Interviewer: Our nanobody covers a mostly helical face of the ParE toxin from Algoriphagus, along with a neighbouring strand.

The target sequence is MEFVWTYNASEEYIQILEYLEKKWSLRVANKFVQDVDEKLELLLTNYYTFQKVEEKKVQKFLINKHITLFYLVEGKKIVLLHFWNNSQDPNKLSL

The starting nanobody is EVQLVESGGGLVQAGESLRLSCAASGSISSFYAIGWYRQPPGKQREGVAAILRFGSPNYAESVKGRFAISKANAKNTVYLQMNSLRPEDTAVYYCKVYSERGSYWGQGTQVTVSS

Here is the predicted structure of the unmutated complex.
């Protein structure tokens, strides 16, 4: 099982990094990276634990209280579709 | 801090190839993302290609199939192979890195494609 980053997901991830670093701080941007890494590992663990997938159906996974990941599963691939900002105020990312 | 130096630009004819290099002063294996951007004459800077730490390379639609981004971790260098160049590819090309220590731009390298 591997992650596949679409162009949109990659661009949105980078845009969130740029916004957080510029408008808030490098620490907040780094926390976002850590949150994504931890949640992708959890997503992978859940897949191996249950070994049951809904093929080609868009699913949601909360990265943190501000960012939602949209993804789907296709064969042995987890396809990342979008990183979506649930709110327009990243001030609440000060975790 | 990370220092980035682009090289490999120049004047070429349409249809020819160039390879750009972006040499980093430190290890590139841990960067969150590395991208190539370009600024055409009189236009805003636009994304060209990116490679995330653990992801596949991604490309803007206008260069897909013609350009290829790659990295050589042992050389701390990122490359942009540009094939089948067109006059509209004329721009200053920049590399940018995103890391836990911040994001950094290179100084740019000029690519000019004549018809």
């Amino acid at each position: 099982m591997e992650f596949v980053w679409t162009y949109n997901a990659s661009e949105e991830y980078i845009q969130i990094l740029e916004y957080l670093e510029k408008k808030w701080s490098l620490r907040v941007a780094n926390k976002f990276v850590q949150d994504v890494d931890e949640k992708l590992e959890l997503l992978l663990t859940n897949y191996y634990t249950f070994q049951k997938v809904e093929e080609k159906k868009v699913q949601k996974f909360l990265i943190n209280k501000h960012i939602t990941l949209f993804y789907l599963v296709e064969g042995k691939k987890i396809v990342l579709l979008h990183f979506w900002n649930n709110s327009q105020d990243p001030n609440k990312l000060s975790l | 801090e990370v220092q980035l130096v682009e090289s490999g630009g120049g004047l070429v004819q349409a249809g020819e190839s160039l390879r750009l290099s972006c040499a980093a002063s430190g290890s590139i294996s841990s960067f969150y993302a590395i991208g190539w951007y370009r600024q055409p004459p009189g236009k805003q800077r636009e994304g060209v290609a990116a490679i995330l730490r653990f992801g596949s390379p991604n490309y803007a639609e206008s260069v897909k199939g013609r350009f290829a981004i790659s990295k050589a971790n042992a050389k701390n260098t990122v490359y942009l192979q540009m094939n089948s160049l067109r006059p509209e590819d004329t721009a200053v090309y920049y590399c940018k890195v995103y890391s836990e220590r911040g994001s950094y731009w290179g100084q740019g390298t000029q690519v000019t494609v004549s018809s």

Designer: Numbering runs sequentially along each chain, without an antibody scheme. All structures and binding effects here are computed estimates, untested by experiment.

Interviewer: The binder's Gly102, in CDR3, grazes target Glu21 and Leu26. If p.Gly102Asp were the only difference, would predicted binding stay the same?

Designer: No, it would fall sharply, with no reliable pose. There may be little room for a side chain here.

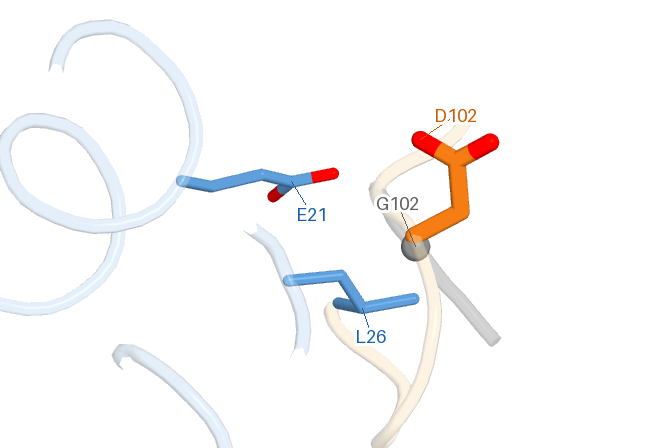
p.Gly102Asp overlaid on the earlier pose by target Glu21 and Leu26, with the old side chain gray, the new orange and target residues blue. The close-ups each come from a single predicted structure, whose polar contacts are dashed; the text counts only contacts that most of the models share.

Interviewer: In CDR1, Tyr32 rests on target Leu17 and Val33 and hydrogen-bonds to Asn30. In CDR2, Asn58 rests on target Tyr7 and bonds to its backbone and to Ser10. What does p.Tyr32Leu/p.Asn58Leu do to the interaction?

Designer: It loosens it greatly in the prediction, leaving no trustworthy pose. Leucine side chains cannot hydrogen-bond, which could matter at either position.

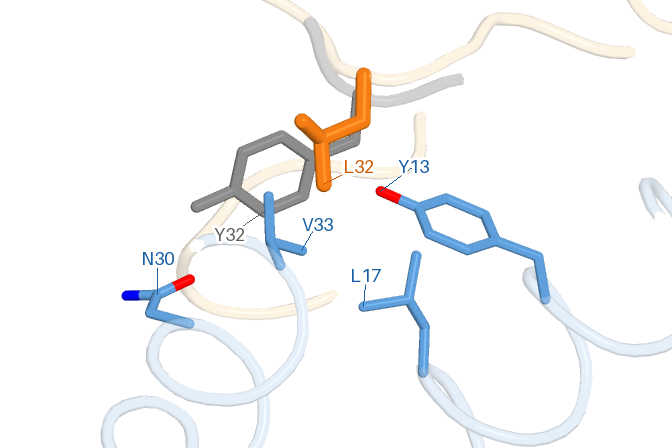
p.Tyr32Leu overlaid on the earlier pose, near target Leu17, Asn30 and Val33.

Interviewer: CDR3's Glu100 bonds through its backbone to target Asn30, and Arg101 brushes target Leu26. Suppose I introduce p.Glu100Val/p.Arg101Met. What happens to binding?

Designer: Predicted binding decreases. Both contacts persist, while the binder's Tyr32 trades packing on target Leu17 for Asn30. That doesn't clearly explain the loss.

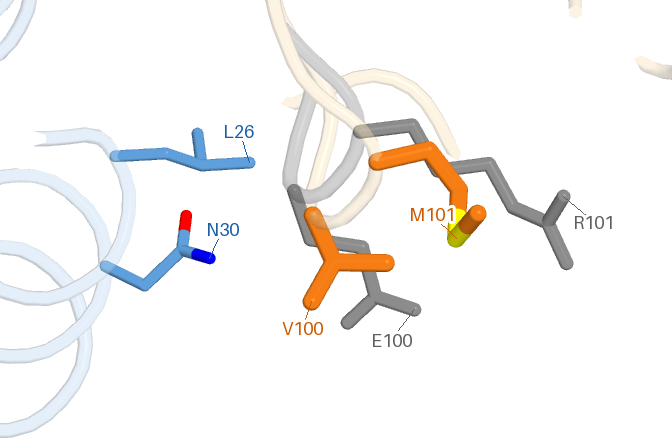
p.Glu100Val/p.Arg101Met with target Leu26 and Asn30.

Interviewer: CDR2's Arg53 forms a salt bridge with target Asp37. CDR3's Ser103 bonds to target Glu21 through backbone and side chain. Would p.Arg53Asn/p.Ser103Asp leave binding unchanged?

Designer: No, it is predicted to drop steeply, and no pose is dependable. Losing the salt bridge is a plausible cause, though this round cannot separate the replacements.

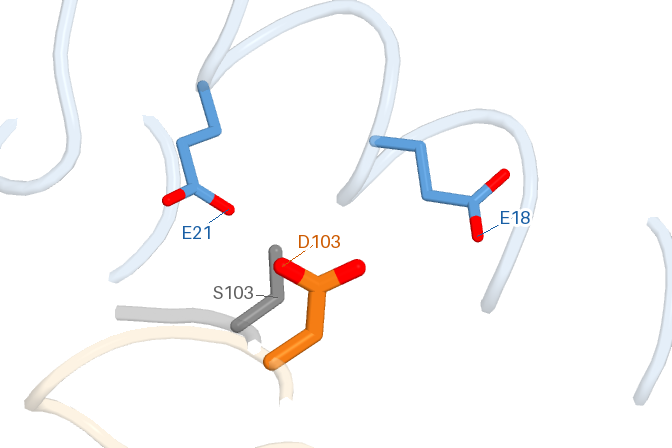
p.Ser103Asp with target Glu18 and Glu21.

Interviewer: How does p.Glu100Gly/p.Ser103Ala affect the interaction, given those residues' bonds to target Asn30 and Glu21?

Designer: The modelled interaction is far looser, with no settled pose. Glycine may make the loop too flexible, and alanine removes a hydroxyl; either could contribute.

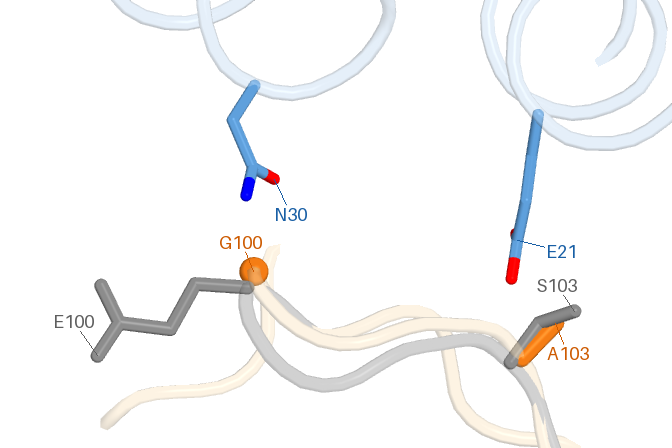
p.Glu100Gly/p.Ser103Ala overlaid on the earlier pose, with target Glu21 and Asn30.

Interviewer: Back to Asn58, which bonds to target Tyr7 and Ser10. What happens with p.Asn58Arg?

Designer: Expected binding decreases. Arginine still lies against Tyr7 but makes neither hydrogen bond, suggesting that the short amide fits these partners better.

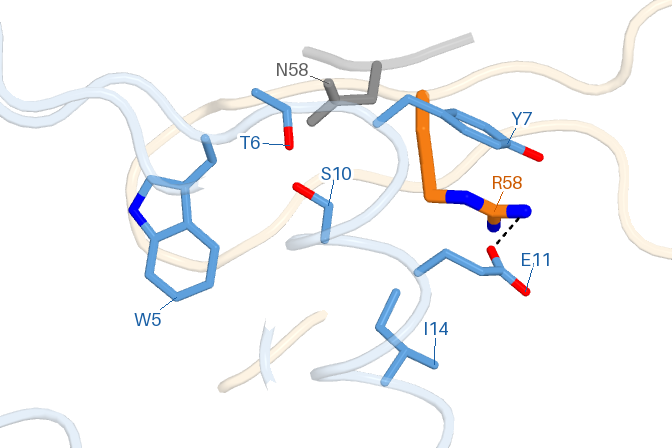
p.Asn58Arg with target Trp5, Tyr7 and Ser10.

Interviewer: CDR3's Tyr98 contacts target Ile14 and Glu18, hydrogen-bonding to the latter, while Ser103 holds target Glu21. Would binding be the same with p.Tyr98Phe/p.Ser103Asp?

Designer: Yes, about the same in the prediction, so we keep the starting design. Phe98 lies against target Leu17, Glu18 and Glu21, and Asp103 sits near the like charges of both glutamates. The binder's framework Tyr37 gains a hydrogen bond to target Glu11, possibly compensating.

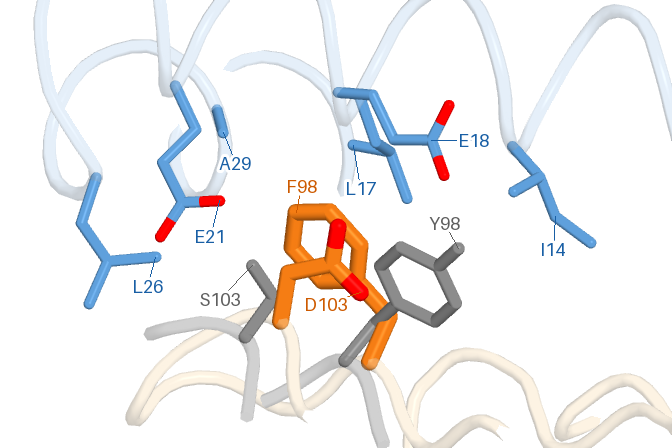
p.Tyr98Phe/p.Ser103Asp with target Leu17, Glu18 and Glu21.

Interviewer: CDR2's Gly55 just reaches target Trp5. What does p.Gly55Leu do to the interaction?

Designer: It loosens it in the model, even though leucine now packs against Trp5. Perhaps the loop needs a backbone shape that glycine adopts more easily.

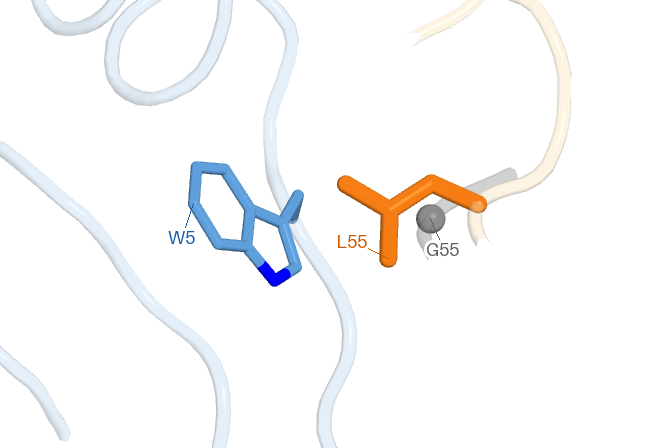
p.Gly55Leu with target Trp5.

Interviewer: Suppose I introduce p.Asn58Leu/p.Glu100Pro, where the old residues bond to target Tyr7, Ser10 and Asn30. What happens?

Designer: Predicted binding decreases greatly. Pro100 keeps the backbone bond to Asn30, while Leu58 touches Tyr7 and Ser10 without hydrogen bonds. That echoes the arginine result, although proline may contribute too.

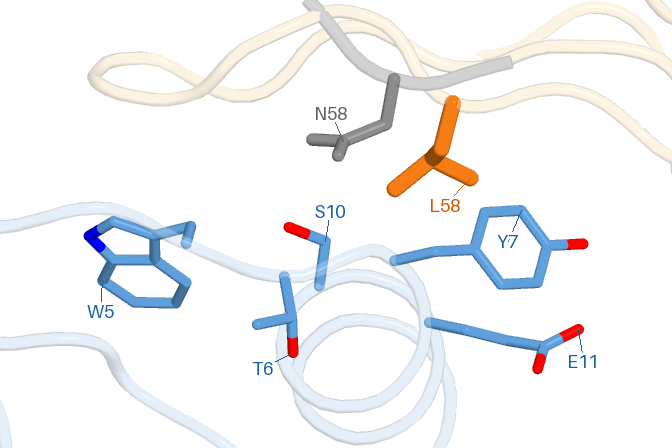
p.Asn58Leu with target Trp5, Tyr7 and Ser10.

Interviewer: Tyr98 sits against target Ile14 and bonds to Glu18. If p.Tyr98Ser were the only difference, would binding stay the same?

Designer: No, it is predicted to increase, and this becomes the working design. Serine only skims target Ile14 and Leu17. The binder's Tyr37 gains packing and a hydrogen bond with target Glu11, and Tyr32 packs on target Asn30. A smaller residue may let the surfaces settle together, but those contacts also appear in variants that bring no gain.

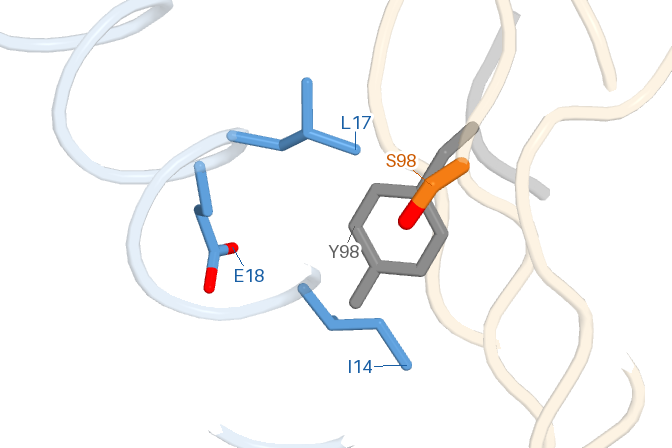
p.Tyr98Ser with target Ile14, Leu17 and Glu18.

Interviewer: CDR2's Leu52 nestles against target Trp5, Ser10 and Tyr13, and Gly55 now brushes target Phe3 and Trp5. What does p.Leu52Asp/p.Gly55Asn do?

Designer: It greatly loosens the predicted interaction, and no credible pose emerges. Burying a charge among aromatic rings is probably costly, and losing glycine may add to that.

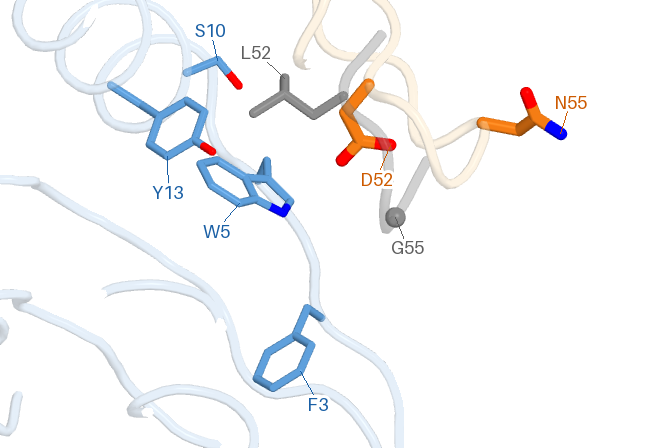
p.Leu52Asp/p.Gly55Asn overlaid on the earlier pose, with target Phe3, Trp5, Ser10 and Tyr13.

Interviewer: Ser98 lightly touches target Ile14 and Leu17, as Gly102 does Glu21 and Leu26. What happens if I introduce p.Ser98Ala/p.Gly102Leu?

Designer: Computed binding falls a long way, without a reliable pose. I suspect the bulk at 102, given the aspartate result, but alanine's share is unknown.

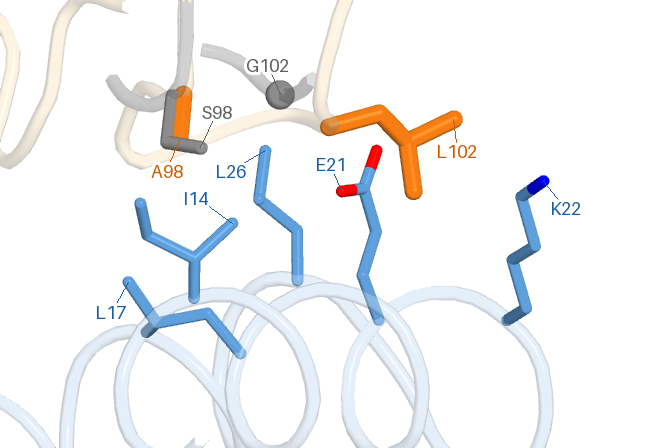
p.Ser98Ala/p.Gly102Leu overlaid on the earlier pose, with target Ile14, Leu17, Glu21 and Leu26.

Interviewer: Arg53 pairs with target Asp37, and CDR2's Ser56 grazes target Phe3. Would p.Arg53Thr/p.Ser56Tyr leave binding as it is?

Designer: No, the prediction is much weaker and the pose uncertain. Threonine cannot form the salt bridge, and tyrosine might crowd the target's strand.

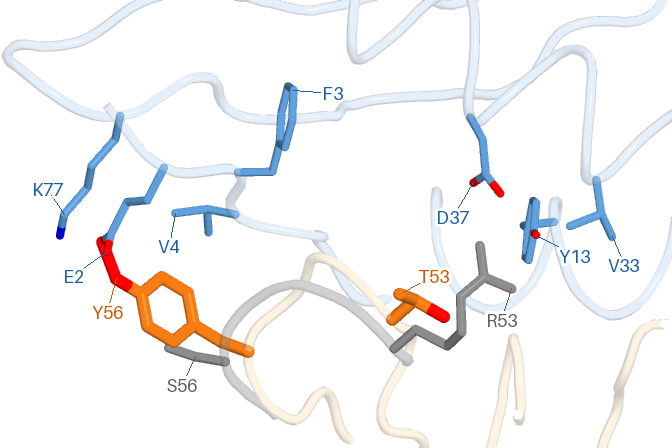
p.Arg53Thr/p.Ser56Tyr with target Phe3, Val4 and Asp37.

Interviewer: What does p.Arg53Pro/p.Ser103Gly do, given the old residues' links to target Asp37 and Glu21?

Designer: The modelled interaction loosens severely, with no convincing pose. The positive charge is gone again, and both replacements could also disturb their loops' shapes.

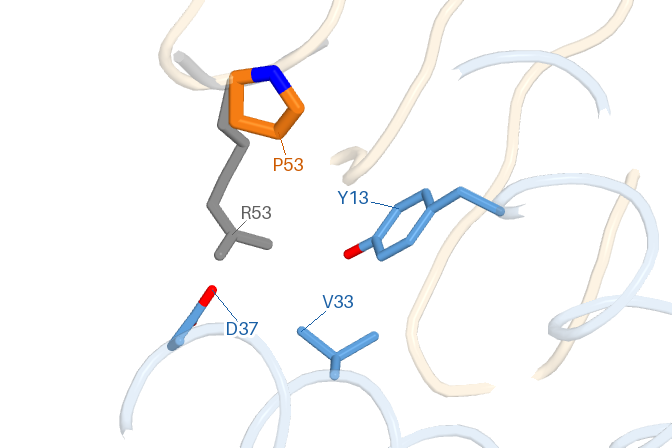
p.Arg53Pro overlaid on the earlier pose, with target Tyr13, Val33 and Asp37.

Interviewer: Leu52 contacts target Trp5, Ser10 and Tyr13, and Ser56 is just within reach of Phe3. What happens with p.Leu52Ile/p.Ser56Asn?

Designer: Predicted binding increases, and both join the working design. Ile52 keeps leucine's contacts and adds target Ile14. Asn56 lies against target Val4 and Trp5 and hydrogen-bonds to the Trp5 backbone, though the binder's Gly47 loses a backbone bond to target Tyr7. Better hydrophobic fit, the new bond, or both could be responsible.

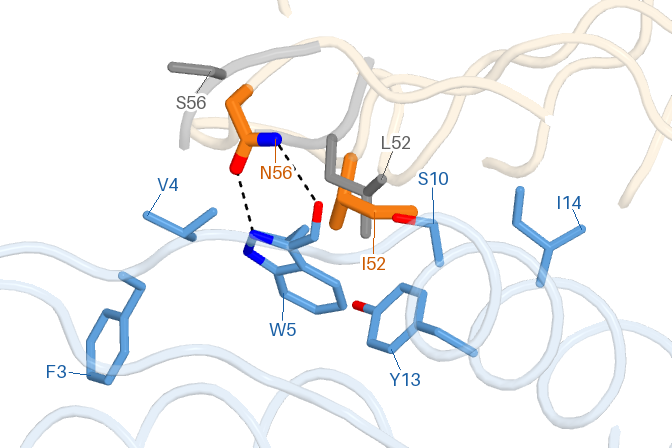
p.Leu52Ile/p.Ser56Asn with target Val4, Trp5, Tyr13 and Ile14.

Interviewer: CDR1's Ile34 has no lasting target contact, and CDR2's Tyr59 brushes target Tyr7. Would binding stay the same with p.Ile34Val/p.Tyr59Ala?

Designer: No, it is expected to increase, so both carry forward. Their own contacts hardly change, but the binder's Asn58 gains a bond to the target's Trp5 backbone, and Ser103 packs against target Glu18. The effect seems indirect, perhaps a small repositioning of the loops.

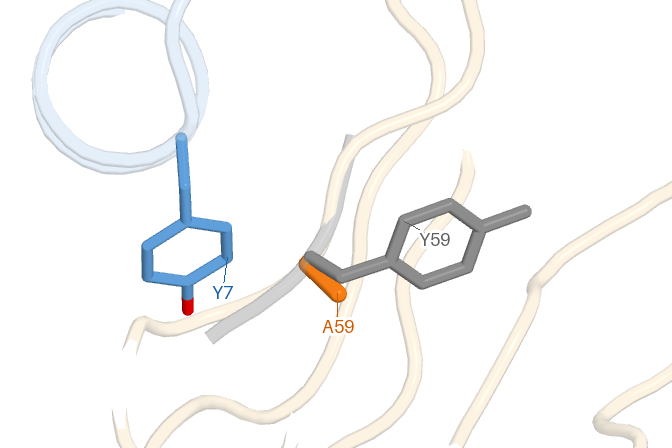
p.Tyr59Ala with target Tyr7.

Interviewer: So Ser103 now touches target Glu18 and bonds to Glu21. What does p.Ser103Pro do to the interaction?

Designer: Nothing notable; the predicted interaction holds, and the working design keeps serine. Proline retains the Glu18 contact but loses the Glu21 bonds, while the binder's Lys96 loses contact with target Ile14. Those bonds appear dispensable here.

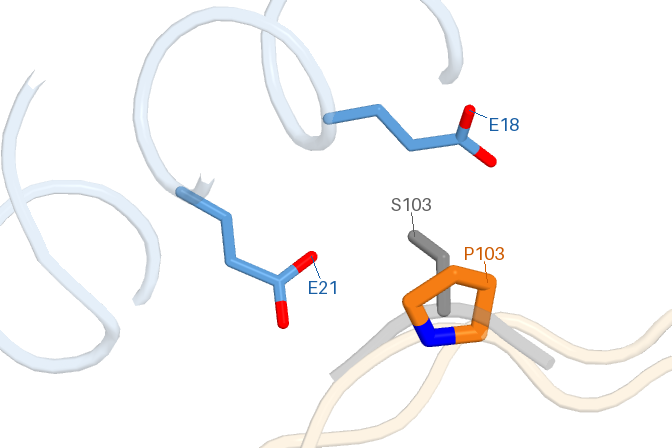
p.Ser103Pro with target Glu18 and Glu21.

Interviewer: Gly102 still skims target Glu21 and Leu26. Suppose I introduce p.Gly102Val. What happens?

Designer: Predicted binding decreases sharply. Valine makes the same faint contacts, but the binder's Val48, Lys96 and Ser103 lose their links to target Tyr7, Ile14 and Glu18, respectively. A side chain here probably distorts the loop or displaces the binder.

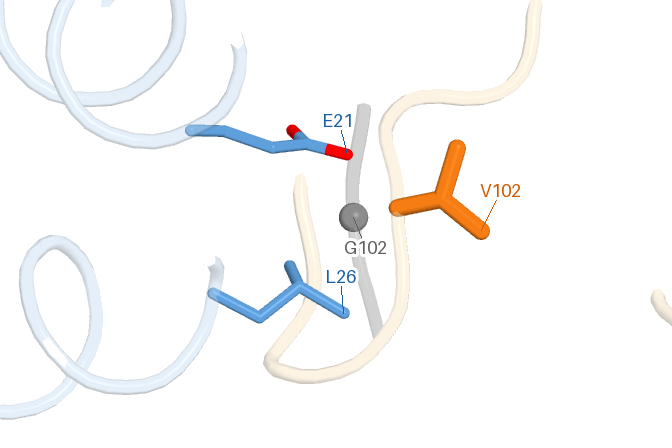
p.Gly102Val with target Glu21 and Leu26.

Interviewer: Arg53 pairs with target Asp37, and Ala59 lightly touches target Tyr7. Would p.Arg53Tyr/p.Ala59Phe leave binding unchanged?

Designer: No, computed binding would fall greatly, with no dependable pose. The missing salt bridge is the likelier cause, since position 59 has accommodated a ring before, but neither replacement is isolated.

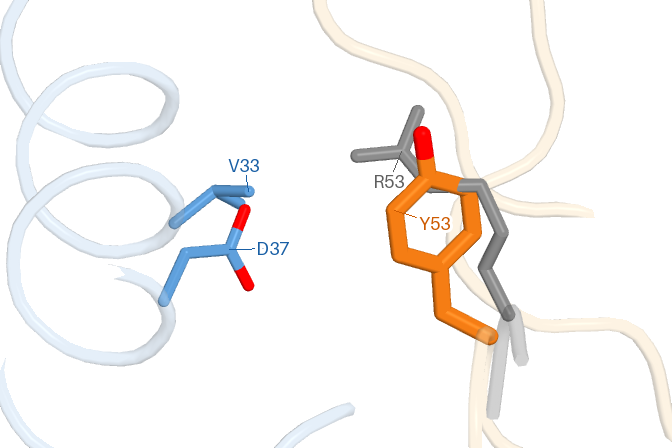
p.Arg53Tyr overlaid on the earlier pose, with target Val33 and Asp37.

Interviewer: Which design comes out best overall?

Designer: The one carrying p.Ile34Val/p.Leu52Ile/p.Ser56Asn/p.Tyr59Ala/p.Tyr98Ser. Its interface is confidently modelled, and its predicted binding is far better than the starting design's.

Its sequence is EVQLVESGGGLVQAGESLRLSCAASGSISSFYAVGWYRQPPGKQREGVAAIIRFGNPNAAESVKGRFAISKANAKNTVYLQMNSLRPEDTAVYYCKVSSERGSYWGQGTQVTVSS

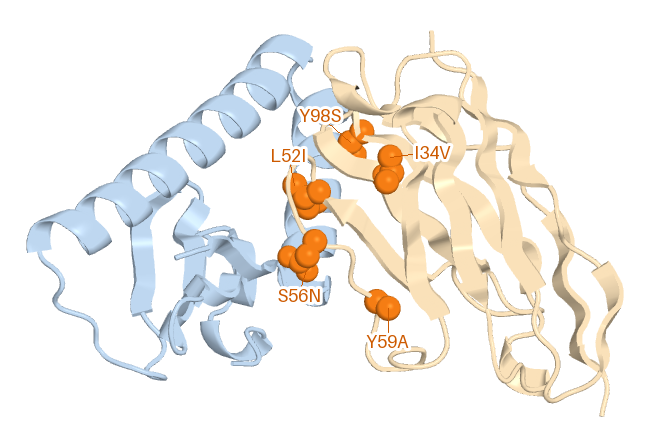
The final complex, with the target pale blue, the binder pale orange and side chains that differ from the start as orange spheres.

Interviewer: What does this target want from a binder?

Designer: The predictions favor a branched hydrophobic residue at binder position 52, against target Trp5, Tyr13 and Ile14, with short amides at 56 and 58 bonding to the target's Trp5 backbone and Ser10. Along the helices, the binder's Tyr32 covers target Leu17 and Val33 and bonds to Asn30, while Tyr37 bonds to Glu11.

Positive charges meet the acidic residues: binder Arg53 with target Asp37, and binder Lys96 with target Glu18. Every variant lacking Arg53 fares much worse in the models, though each carries a second change, and Lys96 is never varied.

Elsewhere, the predictions favor small residues: serine at 98, glycine at 55 and especially 102, and Val34 with Ala59 as a pair. Position 103 is more tolerant. They argue against a charge at 52, losing the hydrogen bonds at 58, and adding bulk at the glycines merely to gain contact.